The target is an SCP domain-containing protein from Catenulispora: MTPPSSPSVPTFNSAAAVASALTEISTVRSWQGAAPLNVDPALVQAASKHTSDMVRTRNFSHSGSDGSSPTSRAQSMGCWALTKELIARGKPGDDIVRALMQDPDARQALLGFWNHKIGISAQQDPKTGDVYWTIELAWT

The starting design is a 66-residue minibinder: SREERKRRILREFLEFMAEFARMRRRSRSGEQGVTTSTSGGIDIAVAWYKNTKGLFLAFLEKMKNA

This is the structural model for those sequences.
């Protein structure tokens, strides 16, 4: 029996959601013959910064509230070879990896053999219940 | 071997440069992600962004250290 959540508010476990997303991505990559992506601390930091910004501002955008871009955020954390940023907004329990795989550009980013590094962050907005996601993908 | 590593680095660099070229052709103004609602109301967006300098510097570094 799973632990009960509040009947009126879905609970969200960010660490579990990120781990599940990473497992899902790795599984699909293995079916395509692509090596697993390596979790990179710089990319996790960049993803966390941007997810936090989107939750705080409730602004679903690749543009940071400070004027930053996906590239500038990754570079500020030490990653120079960011290839794509993916963002998603859904509810707890949503399969955002499956949703991203339906978009050709997102799918190509997640499955591309040239990407070797990944960082994922997910955070729930406590007021709306929405879960914001950022995925950073890099060559090196 | 060093030669095998260099070939892999070059192949990867050329592939993502080709990917950038494909994305630029699709998006005439586009460095912006697009919000797309999919099944179950999940919003998504993907950013292609100009990082050719950063990627080229990474390429040079990988080749130097191959």

The site has two main parts. The binder's second strand pairs with the target's backbone at E85, I87 and R89, setting side chains against a nonpolar patch around target L86, A99 and L100. The binder's two helices cover the target's aromatic F113, W114 and W139, with the charged K84 and D105 nearby. All structures and binding effects here are a prediction model's presumably sensible guesses, not measurements.

## Design 1: I44→Y

I44→Y ranks far lower than the start, which remains the baseline. On the binder's second strand, I44 rests against target A99 and L100. The variant cannot be placed reliably, so its contacts are unknown, but tyrosine is probably too bulky and polar for this spot.

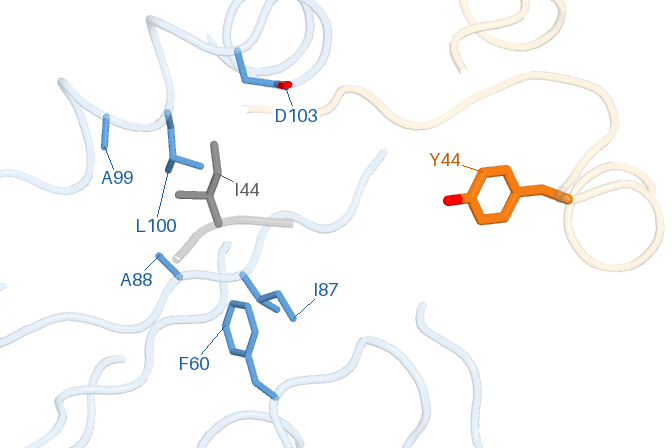
I44→Y laid onto the earlier pose near target A99 and L100, with the old side chain gray, the new one orange and target residues blue. In every panel, a dashed line is a polar contact in that particular model; the text goes by what most predictions agree on, which may be fewer bonds.

## Design 2: M23→Y

M23→Y leaves the prediction about level. In the first helix, M23 touches target K84, while tyrosine contacts and hydrogen-bonds to both K84 and D105. Those bonds may only repay the cost of displacing water from charged groups. Methionine stays.

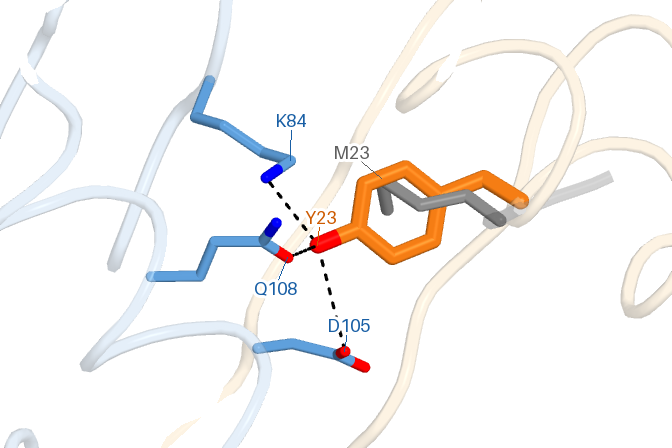
M23→Y beside target K84, D105 and Q108.

## Design 3: F16→M

F16→M comes out ahead in the prediction and becomes the baseline. Both side chains reach from the first helix to target W114 and W139, but flexible methionine may fit the two rings more comfortably. Elsewhere, binder T35 and S37 gain hydrogen bonds to target D105 and D103, respectively, which could also contribute.

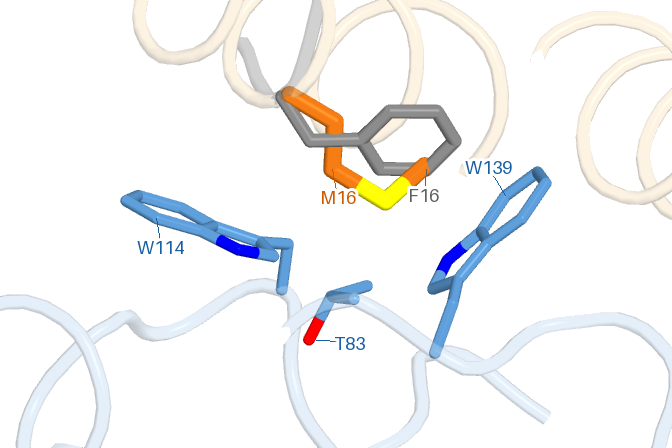
F16→M with target T83, W114 and W139.

## Design 4: E12→H and K62→M

With E12→H and K62→M, the modelled interface deteriorates, so neither is kept. E12, in the first helix, sits among target F113, W114, H116 and W139 and hydrogen-bonds to the last two. Histidine retains only the F113 contact. In the second helix, M62 touches target W139 and T140 just as lysine does. Position 12 is therefore the likelier cause, though the changes are not separated.

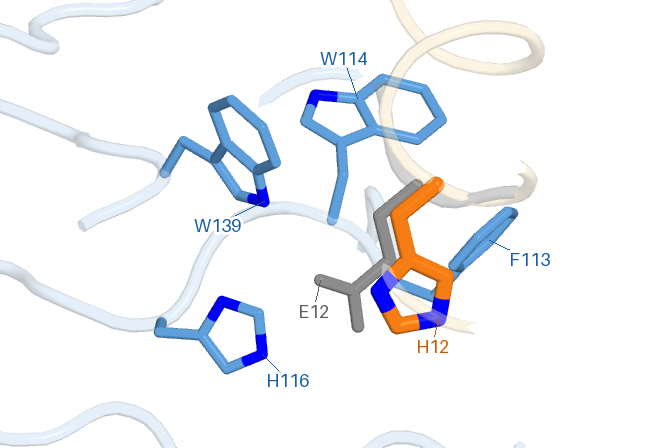
E12→H among target F113, W114, H116 and W139.

## Design 5: I9→V and E12→D

The design with I9→V and E12→D is predicted to bind more weakly, and the baseline stands. Valine preserves the first-helix contact that I9 makes with target W139. Aspartate still touches W114 and W139, but loses F113, H116 and the hydrogen bonding. It has glutamate's charge with one less methylene, which suggests that reach matters here, although valine may share the blame.

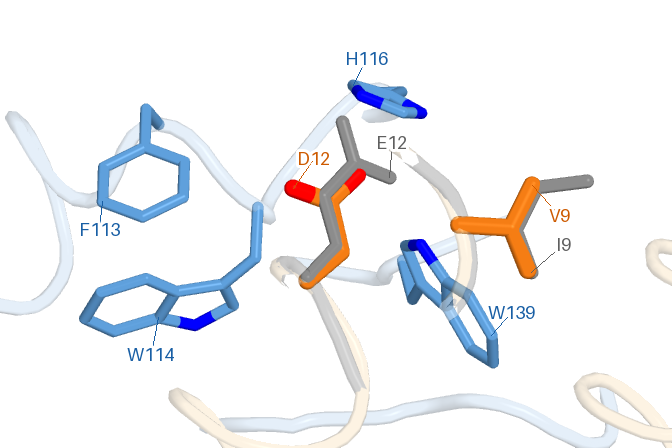
E12→D and I9→V near target F113, W114, H116 and W139.

## Design 6: Y49→S

Y49→S ranks higher and is carried forward. In the baseline, this loop tyrosine lies against target S69 and P70. Serine instead contacts T83 and makes a backbone-to-backbone hydrogen bond with it, so a small residue plausibly lets the strand pairing run further. Binder F20 also gains contact with target T83 and K84. In exchange, binder E12 stops packing against target H116, and binder N51 gives up its bonds to the target backbone at W80 and L82.

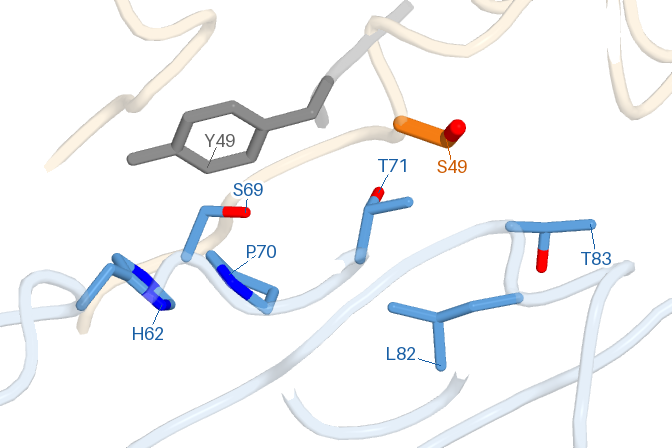
Y49→S with target S69, P70, L82 and T83.

## Design 7: S39→F

S39→F makes little difference to the ranking and is not adopted. The loop serine touches target A99 and hydrogen-bonds to Q102, whereas phenylalanine leans on Q102 and D103. This looks like an even trade of a polar bond for ring contact.

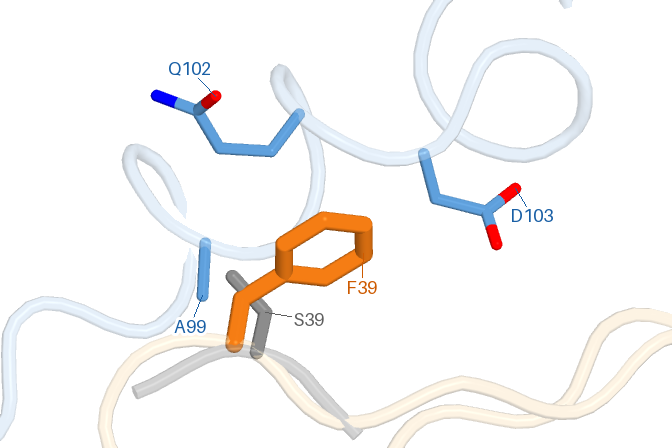
S39→F beside target A99, Q102 and D103.

## Design 8: E19→D and A58→I

Together, E19→D and A58→I improve the modelled interface, and both join the baseline. In the first helix, aspartate keeps the salt bridge to target K84 and the contact with W114. It no longer reaches Q108, but also avoids glutamate's close approach to the negative D105.

In the second helix, isoleucine extends alanine's contact with target W139 to W80 and A81, while binder I9 loses touch with W139. Less repulsion and fuller hydrophobic packing are both reasonable explanations, and this design cannot distinguish them.

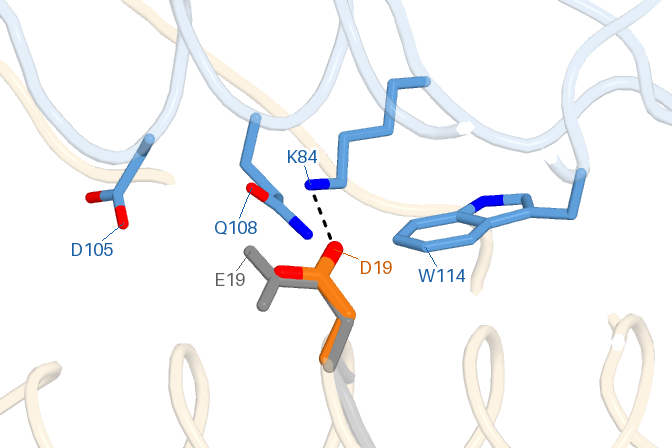
E19→D with target K84, D105, Q108 and W114.

## Design 9: S49→Y

S49→Y comes out behind in the prediction, so serine stays. The restored tyrosine touches target T71 and L82 but gives up the hydrogen bonds to the backbone of L82 and T83. Binder N51 also loses its contact with target T71. As in design 6, a close approach to the target backbone seems worth more than a large ring.

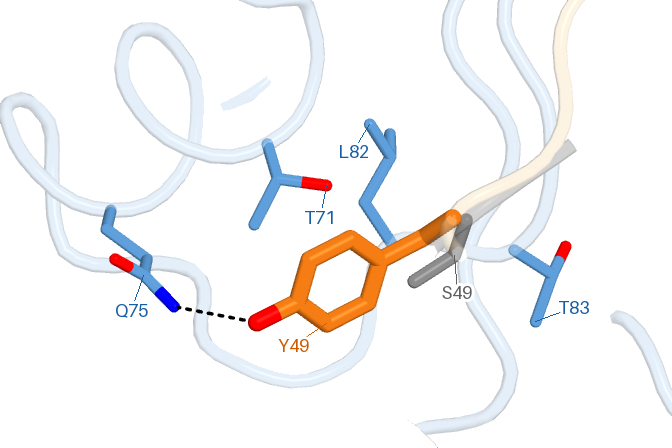
S49→Y near target T71, Q75, L82 and T83.

## Design 10: A45→S

A45→S ranks about even with the baseline, which is unchanged. This strand position remains paired with target I87, and serine adds packing against F60 and H62 plus a side-chain hydrogen bond to H62. However, binder V46 and A47 lose their backbone bonds to that histidine, which may cancel the gain.

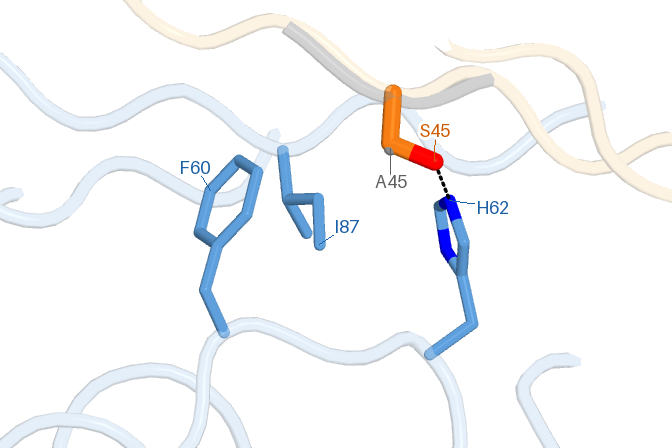
A45→S with target F60, H62 and I87.

## Design 11: D43→A

After D43→A, predicted binding is much the same, and the change is not kept. Alanine loses the salt bridge to target R89 but retains the backbone pairing with it and the contact with F60. The charge at this strand position apparently contributes little.

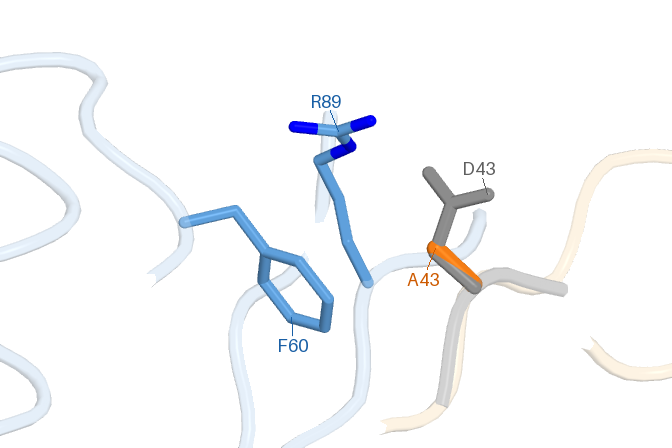
D43→A beside target F60 and R89.

## Design 12: M23→F and D43→E

Combining M23→F with D43→E produces no clear shift in rank. Phenylalanine touches target K84 and D105, as methionine now does, and glutamate keeps the R89 salt bridge while adding packing against it. Binder R26 gains contact with target D105, and binder S49 with target T71 and L82. The extra contacts bring no evident predicted benefit, and the baseline holds.

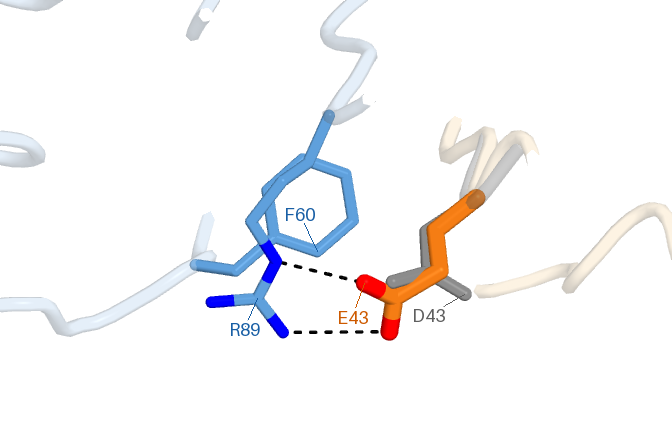
D43→E beside target F60 and R89.

## Design 13: E12→D and V46→A

The pair E12→D and V46→A falls far behind in the prediction and is dropped. No trustworthy pose emerges, so only the old contacts offer clues. Binder E12 hydrogen-bonds to target H116 and W139, while V46, on the strand, sits against target L86, D105 and A106. Shortening both may loosen the two parts of the site at once. The fall is larger than in design 5, hinting that V46 matters, but V46→A is never tested alone.

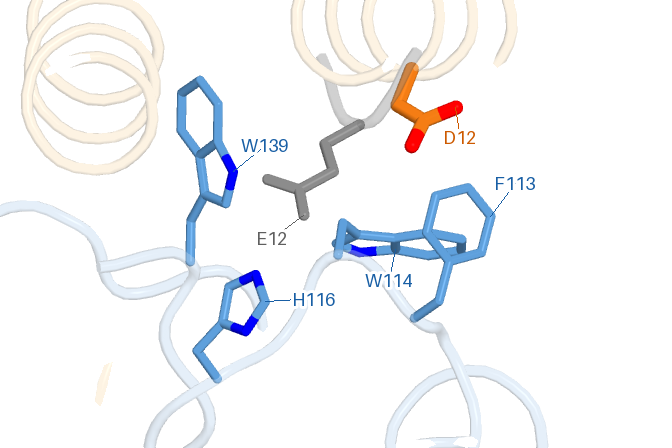
E12→D laid onto the earlier pose, with target F113, W114, H116 and W139.

## Design 14: D43→Q and A45→T

With D43→Q and A45→T, the ranking hardly moves, and neither is retained. Glutamine replaces the salt bridge to target R89 with a hydrogen bond. Threonine bonds to target H62, while binder V46 loses its backbone bond there. Both positions keep their strand pairing, which probably explains their tolerance.

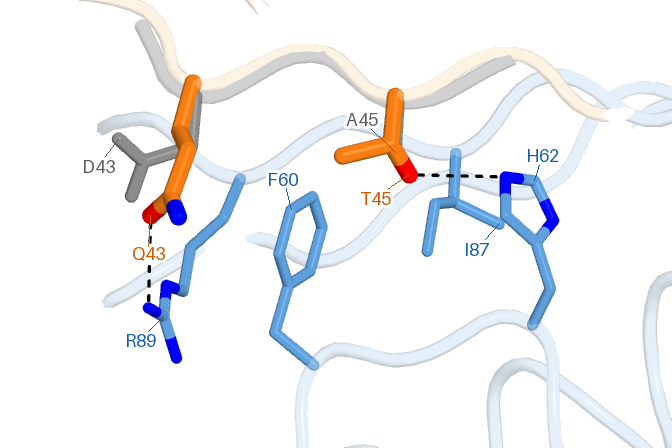
A45→T and D43→Q with target F60, H62, I87 and R89.

## Design 15: R11→L and S39→F

R11→L plus S39→F is predicted to bind about as well as the baseline, which stays in place. In the first helix, leucine touches target F113 as arginine does, so that contact seems not to need a charge. Binder R8 now reaches target F113 too, and binder F39 repeats the exchange seen in design 7.

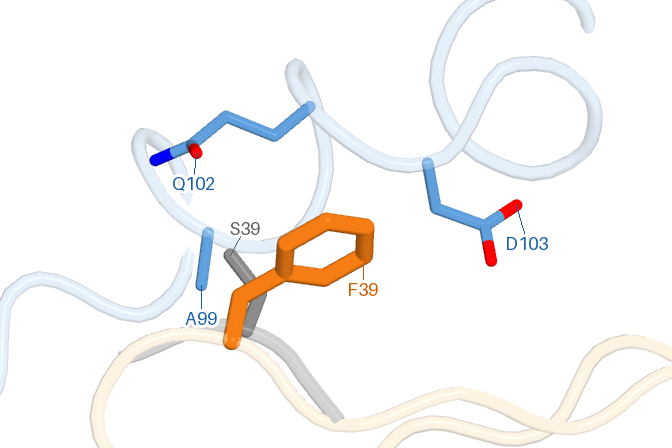
S39→F near target A99, Q102 and D103.

## Design 16: A45→S and W48→A

A45→S with W48→A is predicted to bind more tightly, and both are kept. Serine again hydrogen-bonds to target H62, as the backbone bonds from binder V46 and A47 disappear. Further along the strand, alanine still touches target K84 despite being much smaller than tryptophan. Binder loop residue R28 gains salt bridges to target D103 and D105, and binder E31 gains a hydrogen bond to target S69.

Since A45→S alone is neutral on the same baseline, the gain points to W48→A, by itself or in concert with serine. Removing the large ring may give the loop room to approach.

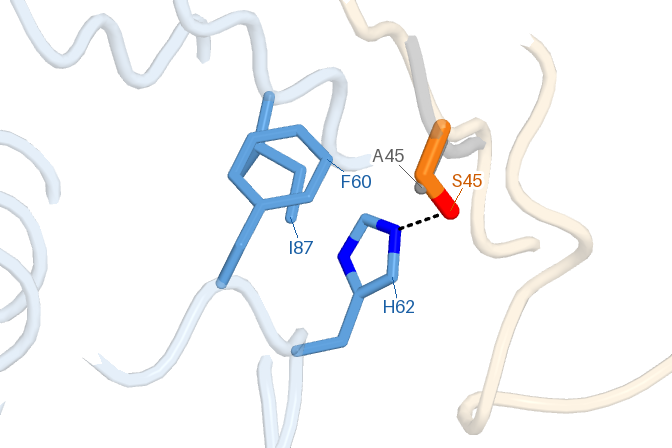
A45→S among target F60, H62 and I87.

## What this target wants

Design 16 is the best overall and ranks far higher than the start. It carries F16→M, E19→D, A45→S, W48→A, Y49→S and A58→I.

Its sequence is: SREERKRRILREFLEMMADFARMRRRSRSGEQGVTTSTSGGIDISVAASKNTKGLFLIFLEKMKNA

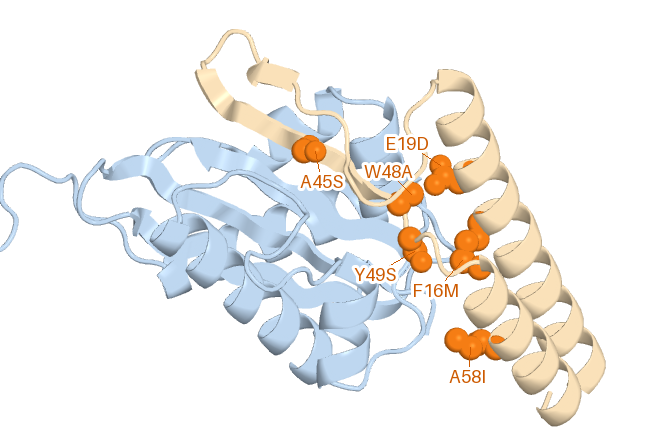
The final complex, with the target pale blue, the binder pale orange and side chains that differ from the start as orange spheres.

The predictions favor a binder whose backbone at positions 43, 45, 47 and 49 pairs with target R89, I87, E85 and T83. Along that stretch, they favor compact, branched I44 and V46 on the nonpolar patch, and small residues at 48 and 49.

Over the target's aromatic patch, the preferred binder has a glutamate at 12 that reaches target H116 and W139, and a flexible methionine at 16. Binder D19 and I58 are favored as a pair, placing a short acid by target K84 and a larger hydrophobic group by target W80 and W139.

Binder positions 11, 23, 39, 43 and 45 tolerate the substitutions tried, and extra hydrogen bonds there do not by themselves raise the ranking. The predictions argue against tyrosine at 44 or 49, and against the combinations that replace E12, especially the one that also trims V46.